Interviewer: The target is large ribosomal subunit protein uL22, or possibly one domain of it: MPYTNVHRGARISPTKVRPVMDLIRSKPIDQADSILRMCKRRAAVYILRALDAARENARSAGDLTSDQMRRLVVSDARVDSGPTMKRFQPKDRGRAHAIKKRTSHITIAVDVK

The starting design is a 67-residue minibinder: SQDDEDEAYYIKIVKRAIELLQEGKTPEEVEAVWYKEVGKMDPKNAAYYAKVERENFDEFVKTILSN

Here is the predicted structure of the unmutated complex.
Amino acid sequence: MPYTNVHRGARISPTKVRPVMDLIRSKPIDQADSILRMCKRRAAVYILRALDAARENARSAGDLTSDQMRRLVVSDARVDSGPTMKRFQPKDRGRAHAIKKRTSHITIAVDVK
Amino acid sequence: SQDDEDEAYYIKIVKRAIELLQEGKTPEEVEAVWYKEVGKMDPKNAAYYAKVERENFDEFVKTILSN
């Protein structure tokens, strides 16, 4: 029975998230946590938040022993495209610049193996 | 941007460190590679990062080798 968290609208492109997801997919949750903390970058921060939330969902359900919590694995690590946002830089030479900011929907699920 | 390039490089170094541990390199060998590569990215703060990152690195090695 997987425990899932979806972080919608993360302000990072899916192409930056996917390589980190590949590192942690199917890993024990403690190993995934340590990998993410070594990266210490924007993609890893968003994924770590989603992983922590999924772990908290598992803990809050109250169905797992401490040993089962320790044996959780990342059963799903998926990123989907979110909305593209427009942002304007401050005017320079009297013109505003439009910038597109991509977003991601980050899904992390954990399950006992 | 420079932040994006640094982020990609960190991911590459982490992936390489995992590969080296899985190939049977000692934690000491992998530590040397790790801190050399981090020092290239920010040489003025390399000693600070080695100090701050040590606990994370030790836990990382532990989890990779124990699984």
């Amino acid at each position: 029975m997987p425990y899932t968290n979806v972080h919608r609208g993360a302000r990072i492109s899916p192409t930056k998230v996917r390589p980190v997801m590949d590192l942690i997919r199917s890993k024990p949750i403690d190993q995934a946590d340590s990998i993410l903390r070594m990266c210490k970058r924007r993609a890893a921060v968003y994924i770590l938040r989603a992983l922590d939330a999924a772990r908290e969902n598992a803990r809050s359900a109250g169905d797992l022993t401490s040993d089962q919590m320790r044996r959780l694995v990342v059963s799903d690590a998926r990123v989907d495209s979110g909305p593209t946002m427009k942002r304007f830089q401050p005017k320079d030479r009297g013109r505003a610049h439009a910038i597109k900011k991509r977003t991601s929907h980050i899904t992390i699920a954990v399950d006992v193996k | 941007s420079q932040d994006d390039e640094d982020e990609a490089y960190y991911i590459k170094i982490v992936k390489r460190a995992i590969e080296l541990l899985q190939e049977g390199k000692t934690p000491e060998e992998v530590e040397a590679v790790w801190y050399k590569e981090v020092g290239k990215m920010d040489p003025k703060n390399a000693a600070y990062y080695a100090k701050v990152e040590r606990e994370n690195f030790d836990e990382f090695v532990k989890t990779i080798l124990s699984n």

How does it sit on the target?

Designer: Mainly through helices 1 and 4. On helix 1, Asp4, Asp6, Glu7 and Tyr10 meet a basic patch around the target's Lys16 and Arg41, while Ile11, Val14 and Ile18 cover a more hydrophobic stretch. On helix 4, Phe57, Phe60, Thr63 and Ile64 lie along the target helix carrying Gln31, Ser34, Ile35 and Met38. All structures and binding outcomes here are computed predictions, not measurements. Each trial alters the template, meaning the best design so far.

Interviewer: Could F60Y weaken the interaction with the target?

Designer: Yes, it is predicted to weaken it greatly. The binder's Phe60 rests against the target's Ser34, Ile35 and Met38, and with tyrosine there is no reliable bound arrangement. The added hydroxyl may be crowded or buried without a partner.

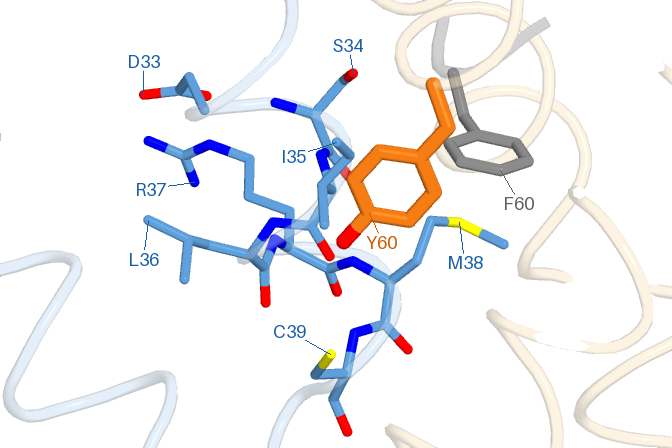
F60Y overlaid on the template's pose, with the old side chain gray, the new one orange, and target residues including Ser34, Ile35 and Met38 blue. The close-ups each come from a single predicted structure, whose polar contacts are dashed; only those that persist from model to model count as bonds in the text.

Interviewer: Is E7R with K15R likely to harm binding?

Designer: Yes, the pair is predicted to be harmful. In the template, Glu7 touches the target's Arg41 and hydrogen-bonds to its Ala43 backbone, while Lys15 lies on target Leu23. The variant's placement is uncertain. Arginine at position 7 could be repelled by the basic patch, but either change may contribute.

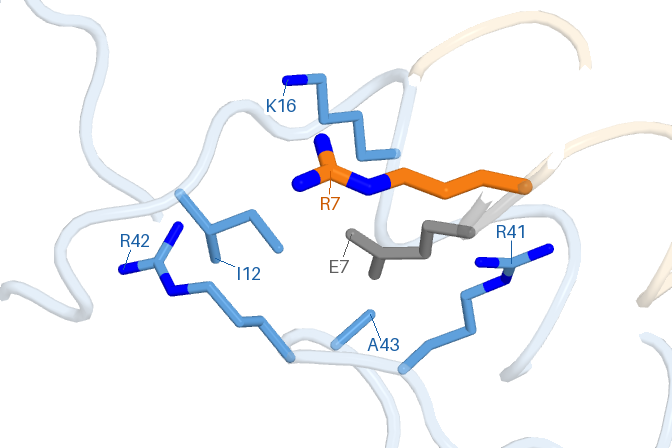
E7R near target Lys16, Arg41 and Ala43.

Interviewer: If E7D and F60H were the only differences from the template, would binding remain the same?

Designer: No, predicted binding falls sharply, and no convincing complex emerges. Aspartate has less reach toward the target's Ala43 backbone, and histidine is a smaller, more polar cover for its Ile35 and Met38. Either could matter.

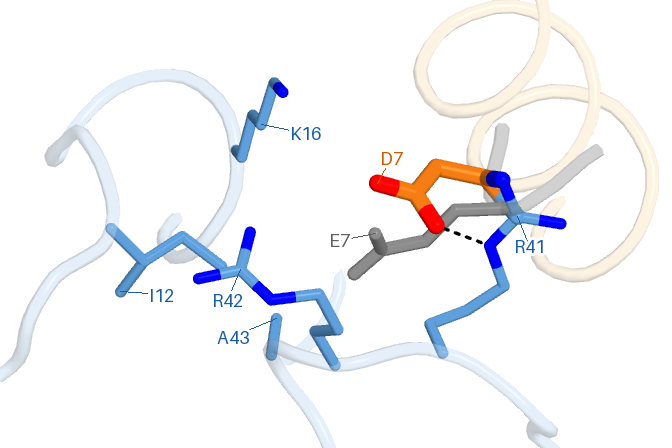
E7D beside target Lys16, Arg41 and Ala43.

Interviewer: Choose one label for D4E with F60Y: beneficial, detrimental or neutral.

Designer: Detrimental, with a large predicted loss. Glutamate keeps the charge that pairs Asp4 with the target's Lys16, yet the binder cannot be placed reliably. F60Y does similar damage alone, so it probably suffices as an explanation.

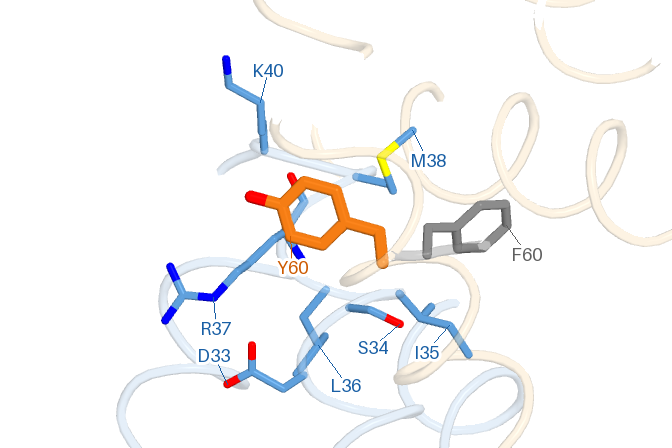
F60Y on the template's pose, facing target Ser34, Ile35 and Met38.

Interviewer: How would D4R change the interaction?

Designer: It is predicted to leave it about the same. The salt bridge to the target's Lys16 disappears, and Arg4 finds no lasting partner. That bridge apparently contributes little, perhaps because it is exposed near the binder's end. The template stays.

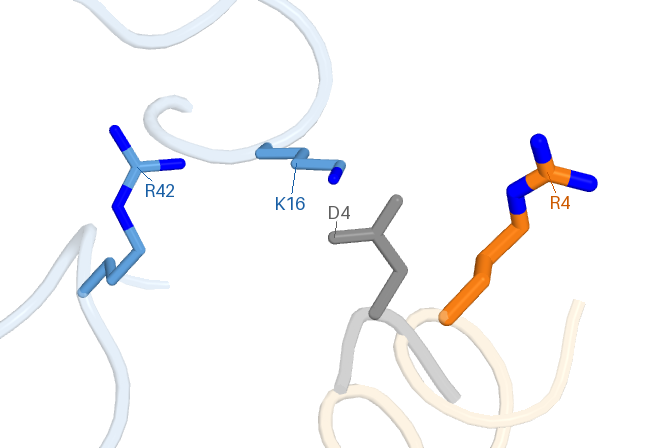
D4R with target Lys16 and Arg42.

Interviewer: Does V14W with F60W compromise recognition of the target?

Designer: Yes, predicted recognition suffers badly. The binder's Val14 touches the target's Met38 and Cys39, and Phe60 shares that methionine. With two tryptophans no dependable fit appears, plausibly because they overfill this region.

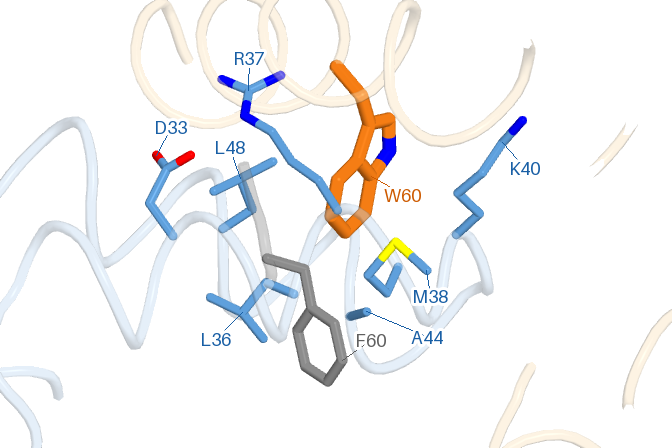
F60W overlaid on the template's pose near target Leu36, Arg37 and Met38.

Interviewer: Could I11V weaken the interaction?

Designer: Unlikely; it is predicted to strengthen it. Ile11 touches the target's Pro19 and Val20, whereas valine touches Pro19 and Leu23, and the binder's Val14 now reaches Leu23 too. Removing one carbon while staying hydrophobic may let helix 1 settle more snugly. I11V enters the template.

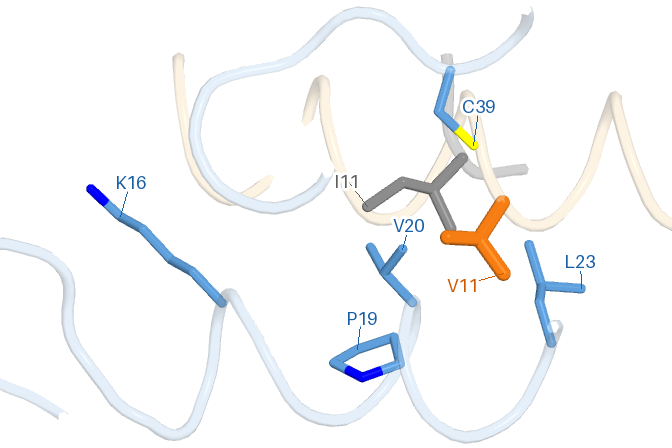
I11V among target Pro19, Val20 and Leu23.

Interviewer: Is Y10F with F60M likely to be harmful?

Designer: Yes, very harmful in the prediction, which offers no trustworthy pose. Tyr10, against the target's Cys39 and Arg41, loses its hydroxyl, and position 60 trades a flat ring for a flexible chain. Poorer packing on target Ile35 and Met38 is plausible, though neither change is isolated.

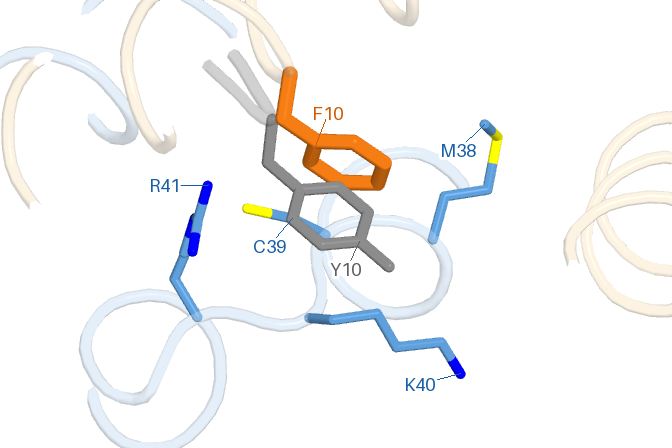
Y10F beside target Cys39, Lys40 and Arg41.

Interviewer: If I64R were the only difference, would binding remain the same?

Designer: No, it is expected to decrease greatly. Ile64 leans on the target's Gln31, and with arginine the binder's position becomes uncertain. Although glutamine is polar, this spot seems to suit a compact hydrophobic group better than a long, charged one.

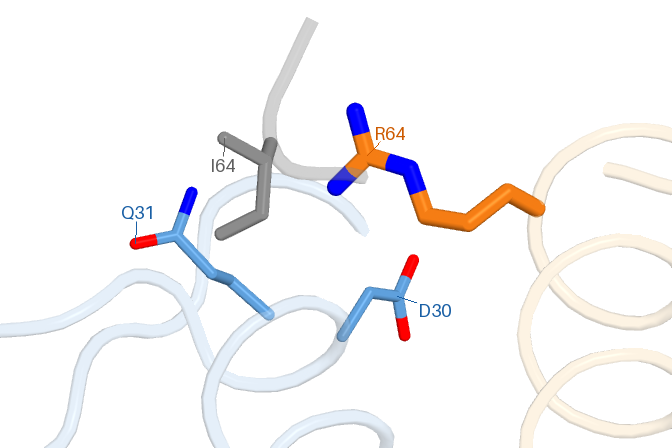
I64R on the template's pose, next to target Asp30 and Gln31.

Interviewer: Which label fits N56W with F60L: beneficial, detrimental or neutral?

Designer: Strongly detrimental, as modelled. Asn56 only grazes the target's Arg37 and Met38. Tryptophan could crowd them, while leucine may fill Phe60's place poorly. Without a credible bound structure, both remain guesses.

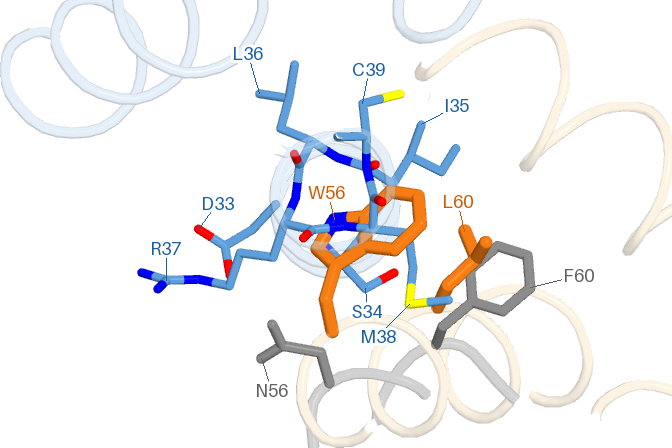
N56W and F60L on the template's pose, along target Ser34, Ile35, Arg37 and Met38.

Interviewer: How would D4Q with F57Q change the interaction?

Designer: It is predicted to weaken it severely, leaving no clear docking position. The binder loses Asp4's charge opposite target Lys16 and Phe57's ring on target Met38. Since position 4 tolerates arginine, the lost hydrophobic cover is the likelier cause, although F57Q is not tested alone.

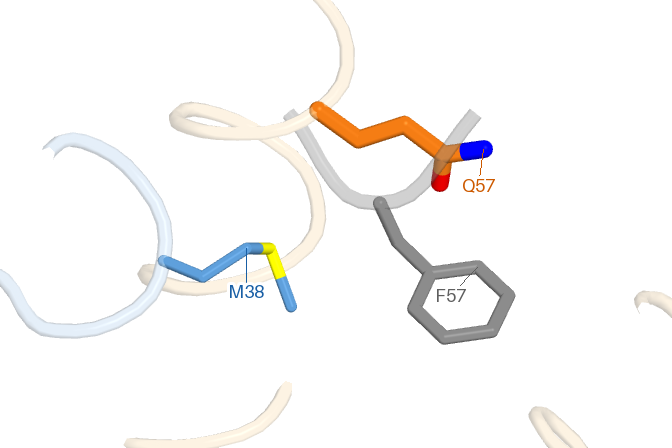
F57Q overlaid on the template's pose beside target Met38.

Interviewer: Does E59I compromise recognition?

Designer: No, predicted recognition is essentially unaffected. Both side chains merely brush the target's Ser34, so added hydrophobicity probably has little to bury against. The binder's Val14 picks up a contact with target Met38 without evident benefit, and the change is not kept.

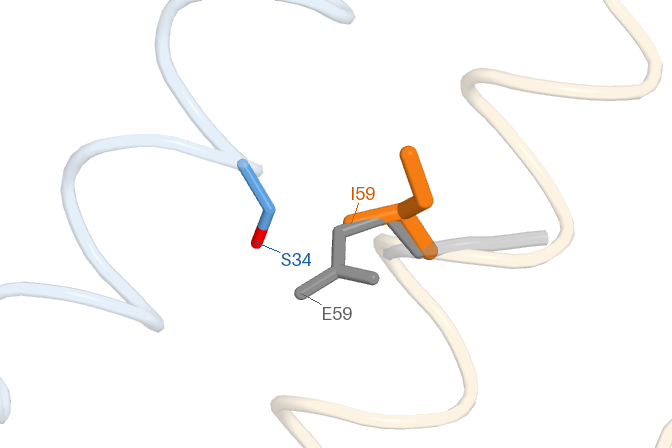
E59I next to target Ser34.

Interviewer: Could Y9K with V52I weaken the interaction?

Designer: Unlikely; the pair is expected to strengthen it. Position 9 has no persistent target contact before or after. In a binder loop, Val52 has none either, while the longer isoleucine just reaches the target's Lys40. So faint a contact hardly explains the gain. Both changes join I11V in the template.

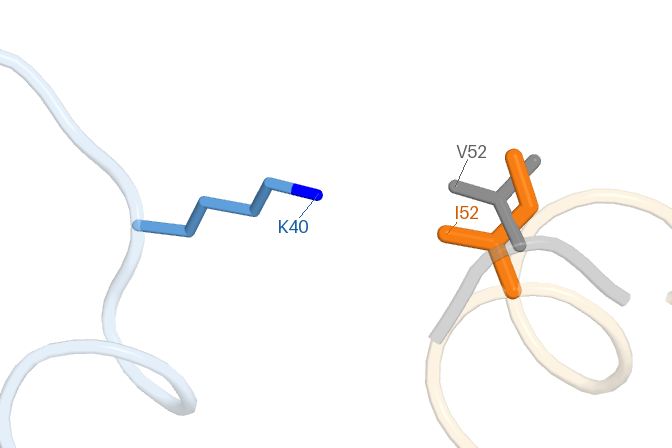
V52I near target Lys40.

Interviewer: Is S1H with I64H likely to harm binding?

Designer: Yes, the predicted harm is large. Position 1 loses a glancing contact with the target's Lys16. His64 keeps target Gln31 and adds Ile35, but the binder's Thr63 stops packing against target Ser34. The polar ring may unsettle this end of helix 4 despite touching more, though S1H cannot be excluded.

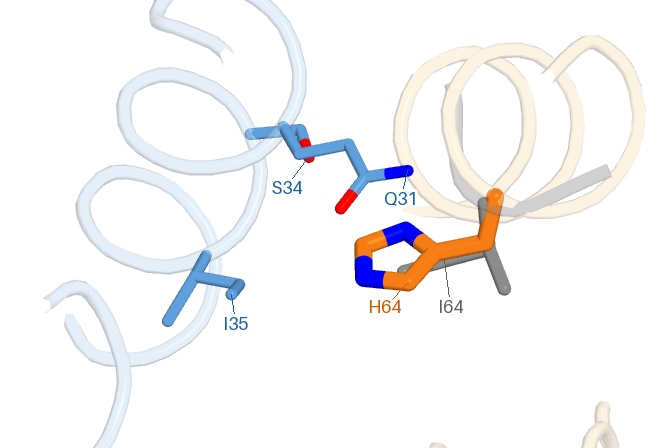
I64H with target Gln31, Ser34 and Ile35.

Interviewer: With E7V and F60H as the only differences, would binding stay the same?

Designer: No, computed binding drops steeply, with no well-defined complex. In this template Glu7 hydrogen-bonds to the target's backbone at Arg42 and Ala44, which valine's side chain cannot do. His60 also brings polarity to a largely hydrophobic patch, so both helices may suffer.

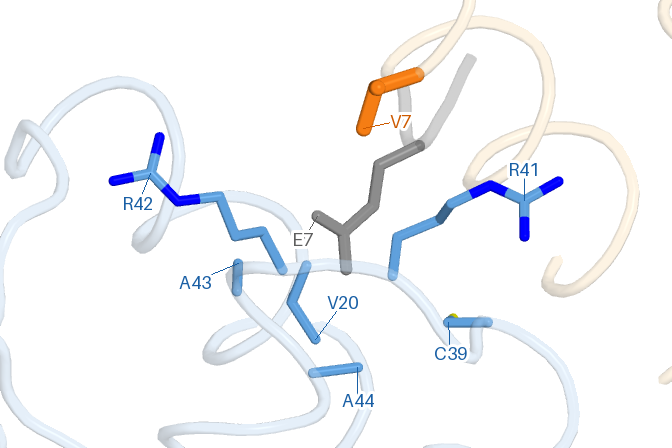
E7V on the template's pose, near target Val20, Arg41, Arg42 and Ala44.

Interviewer: Is F60S beneficial, detrimental or neutral?

Designer: Detrimental, by a wide predicted margin. The binder has no reliable placement, and serine is probably too small and polar to cover the target's Ser34, Ile35 and Met38. Together with F60Y, this suggests that the site is selective for both shape and hydrophobicity.

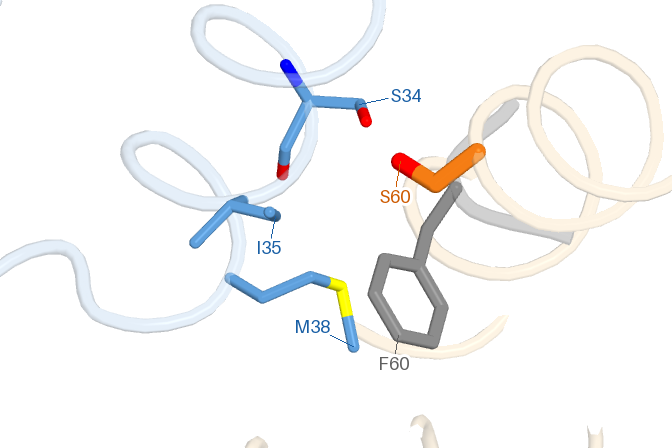
F60S on the template's pose, opposite target Ser34, Ile35 and Met38.

Interviewer: How would I18S with F60L change the interaction?

Designer: It is expected to weaken it greatly. The binder's Ile18 and Phe60 meet the target's Ile35 from different helices. Shrinking both may leave it poorly covered, but the variant's pose is too uncertain to confirm that.

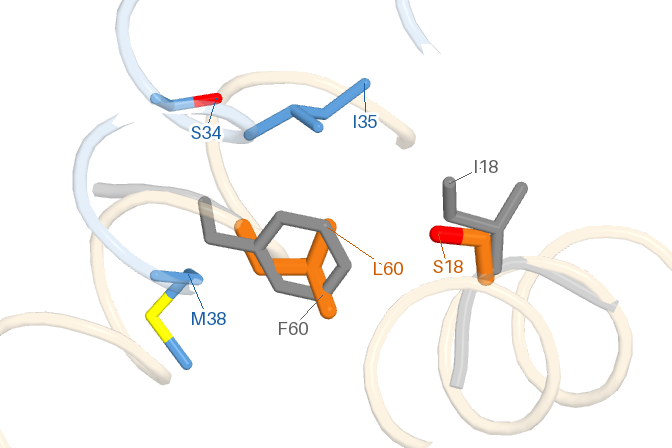
F60L and I18S on the template's pose, around target Ser34, Ile35 and Met38.

Interviewer: Does Y10H with E59Q compromise recognition?

Designer: No, predicted recognition improves greatly. His10 keeps tyrosine's contacts with the target's Cys39 and Arg41, and also rests on its Lys40 and hydrogen-bonds to that residue's backbone. The binder's Tyr49 gains contact with Lys40 too. Gln59, like glutamate, only skims target Ser34. The smaller ring may place a polar nitrogen well, but the gain belongs to the pair, and both are kept.

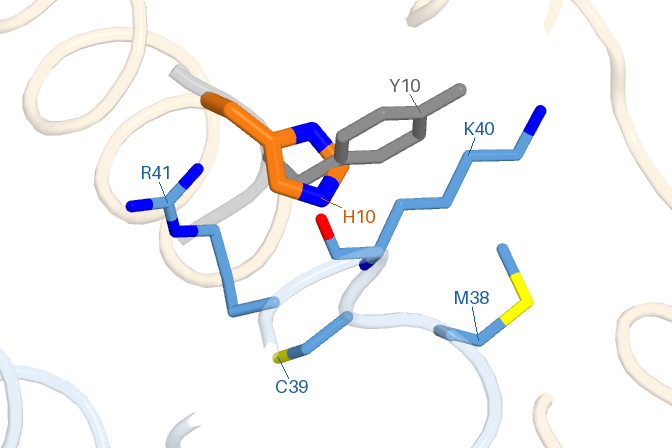
Y10H beside target Cys39, Lys40 and Arg41.

Interviewer: Which design is best overall?

Designer: The one carrying Y9K, Y10H, I11V, V52I and E59Q, which has a confidently modelled interface and is predicted to bind far better than the start. Its sequence is: SQDDEDEAKHVKIVKRAIELLQEGKTPEEVEAVWYKEVGKMDPKNAAYYAKIERENFDQFVKTILSN

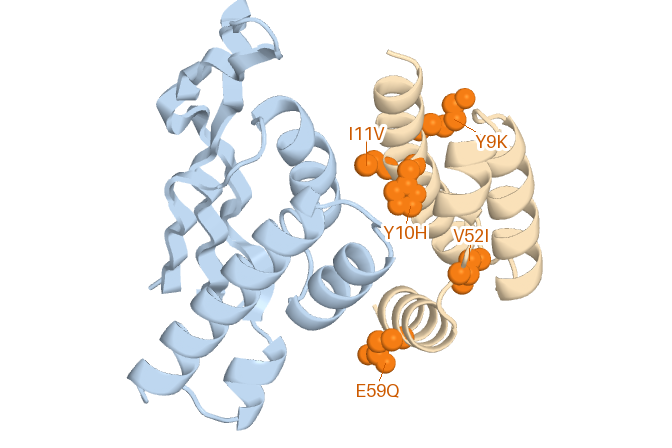
The final complex, with the target pale blue, the binder pale orange, and side chains that differ from the start as orange spheres.

Interviewer: What does this target want from a binder?

Designer: The predictions favor a closely fitted hydrophobic cover over the target's Ile35 and Met38, supplied by the binder's Phe60 with Ile18, Trp34, Phe57 and Ile64. Beside them, Thr63 hydrogen-bonds to target Gln31 and Ser34. Over the target's Pro19 and Leu23, they prefer valine to isoleucine at position 11, with Val14 alongside.

At the basic patch they favor polar partners. In the final model, Glu7 forms salt bridges with the target's Lys16 and Arg41, and His10 bonds to the backbone of its Lys40. The binder's Tyr48, Tyr49 and Lys51 add hydrogen bonds to that same target loop. Positions 4 and 59 look tolerant, while Lys9 with Ile52, and His10 with Gln59, are supported only as pairs.

The predictions disfavor every variant that replaces Phe60, as well as those with charged or polar side chains at position 64. They also argue against losing Glu7, adding bulk at 14, or making 18 or 57 polar, though that evidence comes only from combined changes.